Side-chain mutations in an antibody Fv directed at NinB

The target was the NinB protein, or possibly one domain of it, with this sequence: MSKKEKPNIVVRKTPRGLQPVSGFDAEMLLAAPIGTEFNLVSLTRRSRPQLRTYWKALNEVVKATGKWPTSEKLHDALKRACGYVEIRYNLDGSSYIATDSISFEAMNHEEFCTYMDQAMAKLAEAVGYDPLAFLEAA

The starting binder was an antibody Fv with these variable domains: VH: QVQLQESGPGLVKPSQTLSLTCSFSGFSLSAYLVGVGWIRQPSGKGLEWLAHINSDDDKYYNPSLKSRLTISKDTSKNQVSLKITSVTAADTAVYFCARLRSFSRIIDSWGQGTLVTVSS VL: DIQMTQSTSSLSASVGDRVTITCRASQSIGTFLNWYQQKPGKAVKLLIYWVSILRSGVPSRFSGSGSGTDYTLTISSLQQEDFATYFCQQGKTNNPTFGQGTKLEIK

Binder residues are marked HC for the heavy chain or LC for the light chain, and are numbered sequentially along each chain rather than by an antibody scheme. Residues without a chain label belong to NinB. All structures and binding outcomes were predicted from modeled complexes, and none was measured.

The site on NinB was largely helical. It included a stretch from His109 to Glu125, a loop from Gly128 to Leu132, and nearby helical residues such as Pro49, Thr53 and Glu136. Nonpolar side chains lay among the acidic Asp117, Asp130 and Glu136. In the starting complex, CDR-H1 rested near Pro49, CDR-H2 reached His109, and CDR-H3 and the light chain shared the surface from Asp117 onward. Each variant was compared with the baseline, the best design up to that point, which at first was the starting Fv.

The LC I53N mutation brought a decline in predicted affinity from the baseline. LC Ile53, in CDR-L2, had rested against Ala124 and Gly128, where the target helix gives way to a loop. Alanine and glycine offer no side-chain partner for an amide, so a hydrophobic residue plausibly suited this spot better than asparagine. The variant could not be placed reliably on the target, leaving its own contacts unknown.

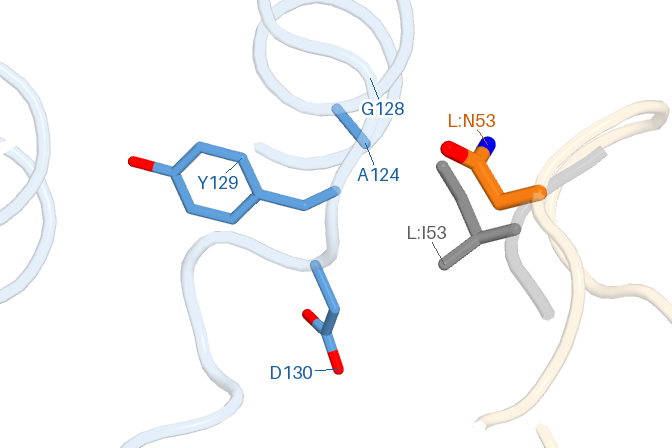
LC I53N is shown with the old side chain in gray, the new one in orange, and NinB Ala124, Gly128, Tyr129 and Asp130 in blue. Dashes in these pictures mark polar contacts in a single prediction; the description keeps to bonds found in a majority of the models.

According to the model, HC R105N likely diminished binding. In the baseline, HC Arg105 of CDR-H3 formed a salt bridge with Asp117. Asparagine is shorter and uncharged, so it cannot supply that ion pair. Loss of the bridge was a reasonable explanation, although no dependable structure of the variant was available to confirm it.

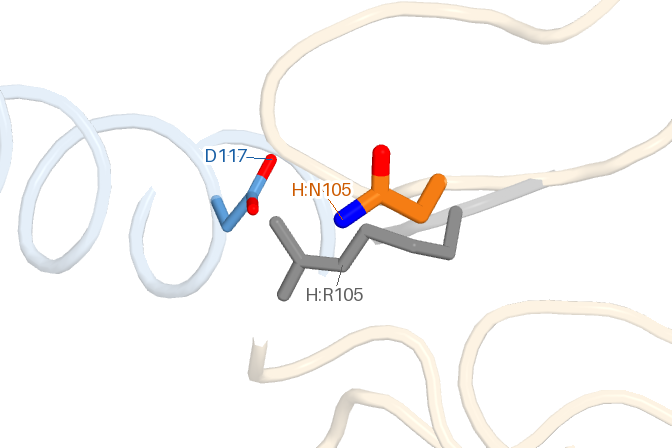
HC R105N is shown beside NinB Asp117.

When introduced into this binder, HC S104H had essentially no effect on predicted binding. HC Ser104, also in CDR-H3, used its backbone to hydrogen-bond to Asp117. Histidine kept that bond, added a hydrogen bond to the backbone of Asp117, and lay against Asp117 and Met120. Elsewhere, LC Trp50 gained contact with Pro131 while LC Ile53 lost contact with Ala124. The added contacts did not translate into an advantage, and serine was retained.

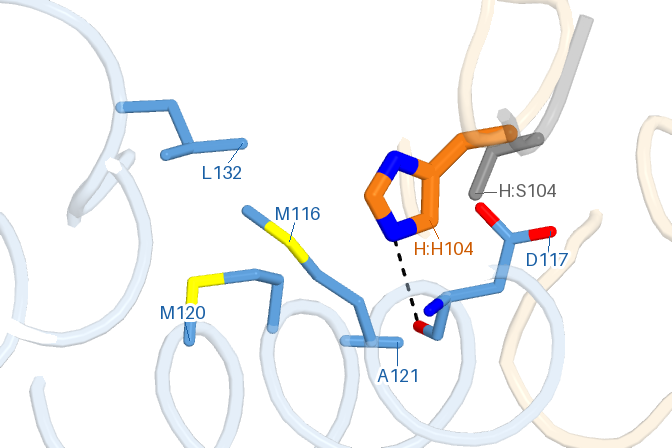
HC S104H is shown with NinB Met116, Asp117, Met120, Ala121 and Leu132.

The computed effect of HC F103W, judged against the baseline, was a reduction in binding. HC Phe103 sat in CDR-H3 with its ring against Asp117 and Leu132. Tryptophan preserves aromatic character but is larger and carries a polar NH, and it may have fitted this space poorly. The modeled arrangement was too uncertain to establish a particular clash.

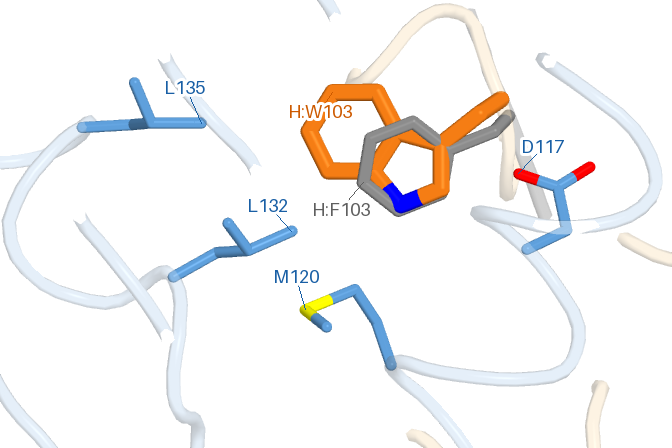
HC F103W is shown among NinB Asp117, Met120, Leu132 and Leu135.

For LC T31V, predicted affinity showed no real departure from the baseline. LC Thr31, in CDR-L1, only grazed Ala121 and Glu125. Valine, which has nearly the same shape but a methyl group in place of the hydroxyl, settled against Ala121. This small nonpolar contact apparently mattered little, and the mutation was not carried forward.

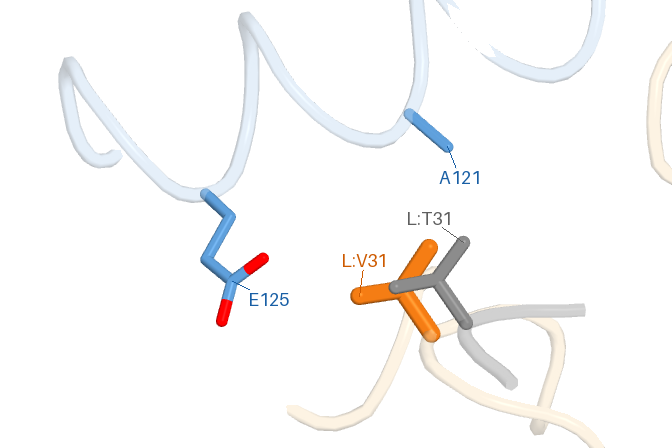
LC T31V is shown near NinB Ala121 and Glu125.

The model indicated that LC W50V likely weakened binding. The broad indole ring of LC Trp50, in CDR-L2, had covered Met120, Ala121 and Ala124, a nonpolar patch on the helix. Alanines leave a shallow surface on which a large ring can lie. Valine is also hydrophobic but was probably too short to span the patch, though its position could not be determined with confidence.

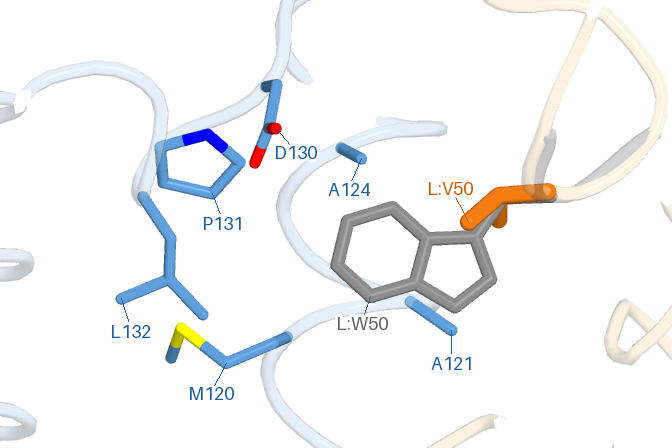
LC W50V is shown with the variant laid onto the earlier design's pose, near NinB Met120, Ala121, Ala124, Asp130, Pro131 and Leu132.

Introducing HC S55N left predicted binding about the same. Neither serine nor asparagine at this CDR-H2 position made a persistent contact with NinB. An exchange between small polar residues that do not engage the target would be expected to change little, and the starting Fv remained the baseline.

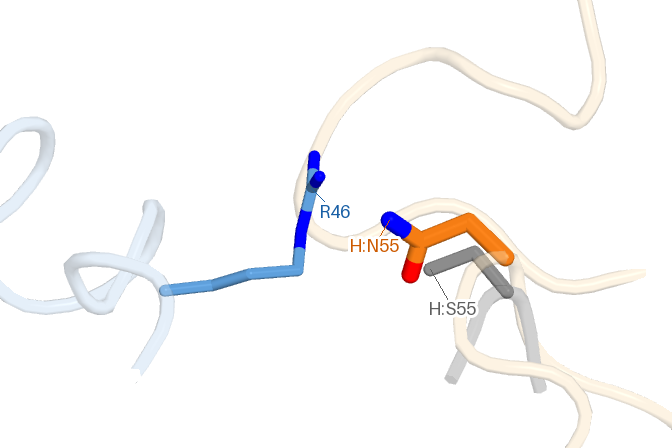
HC S55N is shown with NinB Arg46.

The effect of HC Y32V on predicted binding was a large improvement over the baseline. HC Tyr32, in CDR-H1, had leaned on Pro49. Valine kept that contact and also reached Thr53, while LC Ile53 lost its contact with Ala124. A compact, branched side chain may have let the loop sit more comfortably against the helix than the long phenolic one did, although the contact changes alone hardly explained the size of the gain. This variant became the baseline, and subsequent variants carried HC Val32.

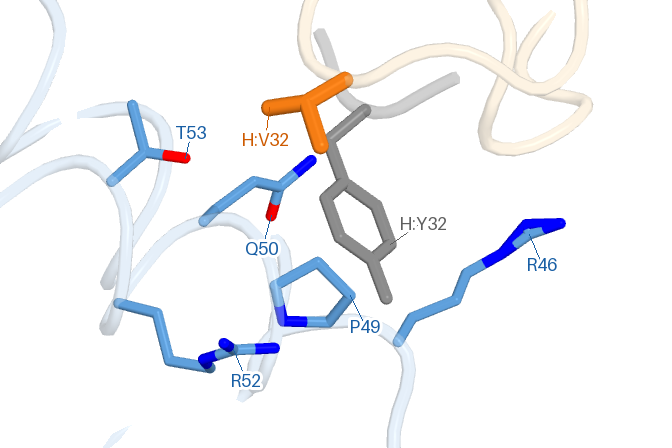
HC Y32V is shown with NinB Arg46, Pro49, Gln50, Arg52 and Thr53.

With LC Y49N, computed affinity declined from the new baseline. LC Tyr49, a framework residue just before CDR-L2, both hydrogen-bonded to Asp130 and packed against it. Asparagine preserved a hydrogen bond but lost the packing. LC Ile53 gained contacts with Ala124 and Asp130, and LC Arg55 formed a salt bridge with Asp130, yet these did not compensate. The result suggested that tyrosine contributed more than a hydrogen bond.

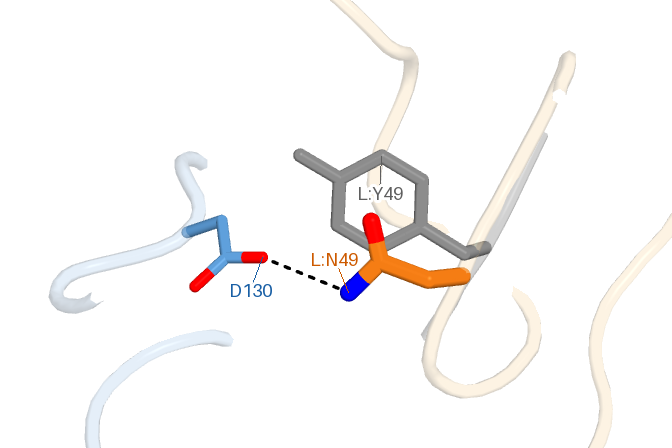
LC Y49N is shown beside NinB Asp130.

By the model's estimate, LC Y49H likely diminished binding. Histidine retained both kinds of contact with Asp130. Elsewhere, LC Ile53 again gained Ala124 and Asp130, and HC Phe103 exchanged a contact with Cys113 for one with Leu132. Lost packing on Asp130 therefore could not explain both mutations of LC Tyr49. The particular reach and shape of tyrosine may have mattered, but the contacts did not settle the question.

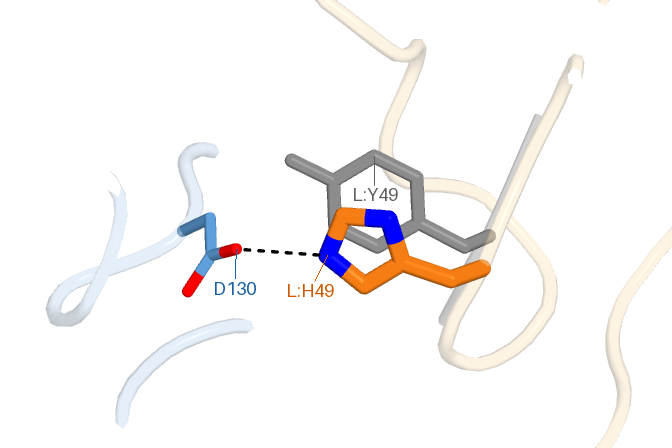
LC Y49H is shown beside NinB Asp130.

When placed in this binder, HC S104D severely impaired predicted binding. In the current baseline, HC Ser104 hydrogen-bonded to Asp117 through its side chain as well as its backbone. Aspartate would replace a hydroxyl donor with a negative charge next to the target's carboxylate. Repulsion was thus a likely cause, although the variant yielded no trustworthy bound structure.

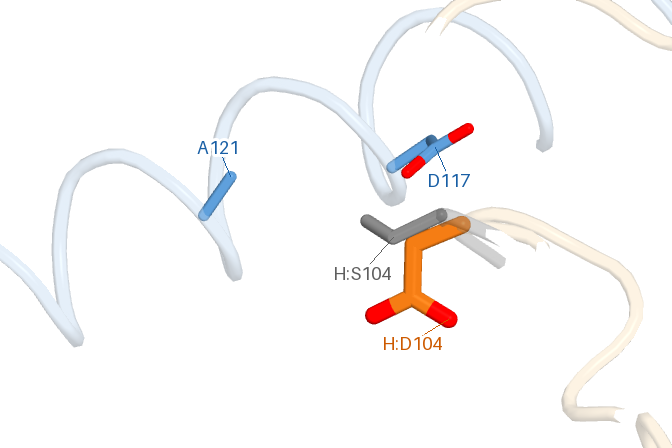
HC S104D is shown with the variant laid onto the earlier design's pose, near NinB Asp117 and Ala121.

Judged against the baseline, the modeled effect of HC S104Y was a reduction in binding. Tyrosine lost the serine's hydrogen bonds to Asp117 and found no lasting contact of its own, while LC Ile53 regained Ala124. Since histidine had been tolerated in the starting Fv, being larger than serine was not a sufficient explanation. The variants at this position were more consistent with a need to preserve hydrogen bonding to Asp117.

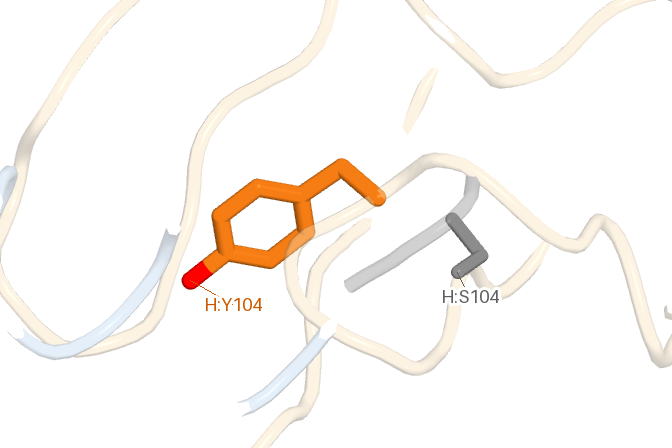
HC S104Y is shown with the old binder laid onto the new pose and no NinB residue close enough to be drawn.

HC F103W, now made alongside HC Val32, gave a steep decline in predicted affinity from the baseline. Here the phenyl ring of HC Phe103 had nestled against Cys113, Met116 and Asp117, and the tryptophan variant again could not be positioned reliably. That the mutation was unfavorable in both backgrounds suggested that this part of NinB accommodated a phenyl ring better than the bulkier indole.

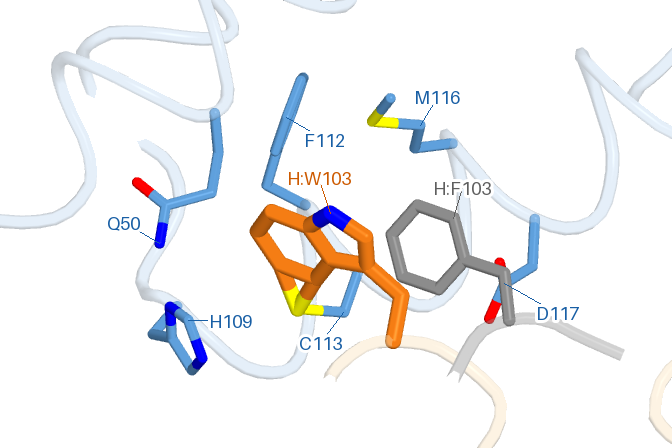
HC F103W is shown with NinB Gln50, His109, Phe112, Cys113, Met116 and Asp117.

According to the model, HC D108F likely enhanced binding. HC Asp108, in CDR-H3, had held its negative charge close to Glu136. Phenylalanine removed that charge and packed against the glutamate instead. Salt bridges also appeared between HC Arg99 and Glu136 and between HC Asp58 and Arg46, while HC Val32 lost contact with Thr53. Relief of repulsion probably helped, but this variant could not separate it from the added packing and ion pairs. The mutation was kept.

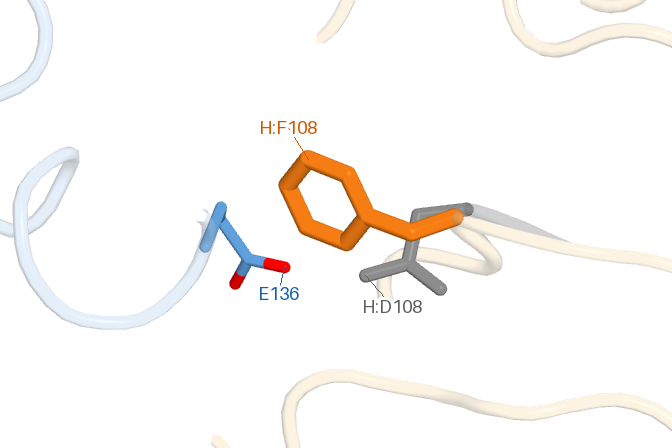
HC D108F is shown beside NinB Glu136.

The best design overall combined HC Y32V and HC D108F: VH: QVQLQESGPGLVKPSQTLSLTCSFSGFSLSAVLVGVGWIRQPSGKGLEWLAHINSDDDKYYNPSLKSRLTISKDTSKNQVSLKITSVTAADTAVYFCARLRSFSRIIFSWGQGTLVTVSS VL: DIQMTQSTSSLSASVGDRVTITCRASQSIGTFLNWYQQKPGKAVKLLIYWVSILRSGVPSRFSGSGSGTDYTLTISSLQQEDFATYFCQQGKTNNPTFGQGTKLEIK

It was predicted to bind far better than the starting Fv, and its interface was modeled with moderate confidence.

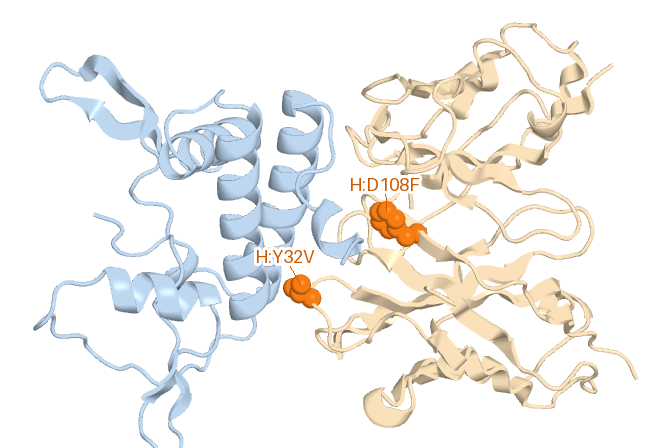
The whole final complex is shown with NinB in pale blue, the binder in pale orange, and the side chains changed by HC Y32V and HC D108F as orange spheres.

Taken together, the predictions favored a binder that met the acidic residues of NinB with positive charges and hydrogen-bond donors. In the final model, HC Arg105 and HC Ser104 engaged Asp117, HC Arg101 bridged to Asp130 and Glu136, HC Arg99 paired with Glu136, and LC Tyr49 bonded to Asp130. Of these arginines, only HC Arg105 was tested by mutation. Acidic side chains found partners elsewhere, with HC Asp56 at His109 and HC Asp58 at Arg46, but were disfavored at HC positions 104 and 108, where they faced target carboxylates.

For packing, the predictions favored side chains matched in size to the local surface: a compact HC Val32 against Pro49, HC Phe103 against Cys113 and Met116, an uncharged HC Phe108 beside Glu136, a broad LC Trp50 across Met120, Ala121 and Ala124, and a hydrophobic LC Ile53 near Gly128. LC position 31 and HC position 55 tolerated the modest changes tried. The changes to avoid were a larger ring at HC 103, a return to tyrosine at HC 32, aspartate or tyrosine at HC 104, loss of the positive charge at HC 105, smaller replacements for the aromatic residues at LC 49 and 50, and a polar amide at LC 53.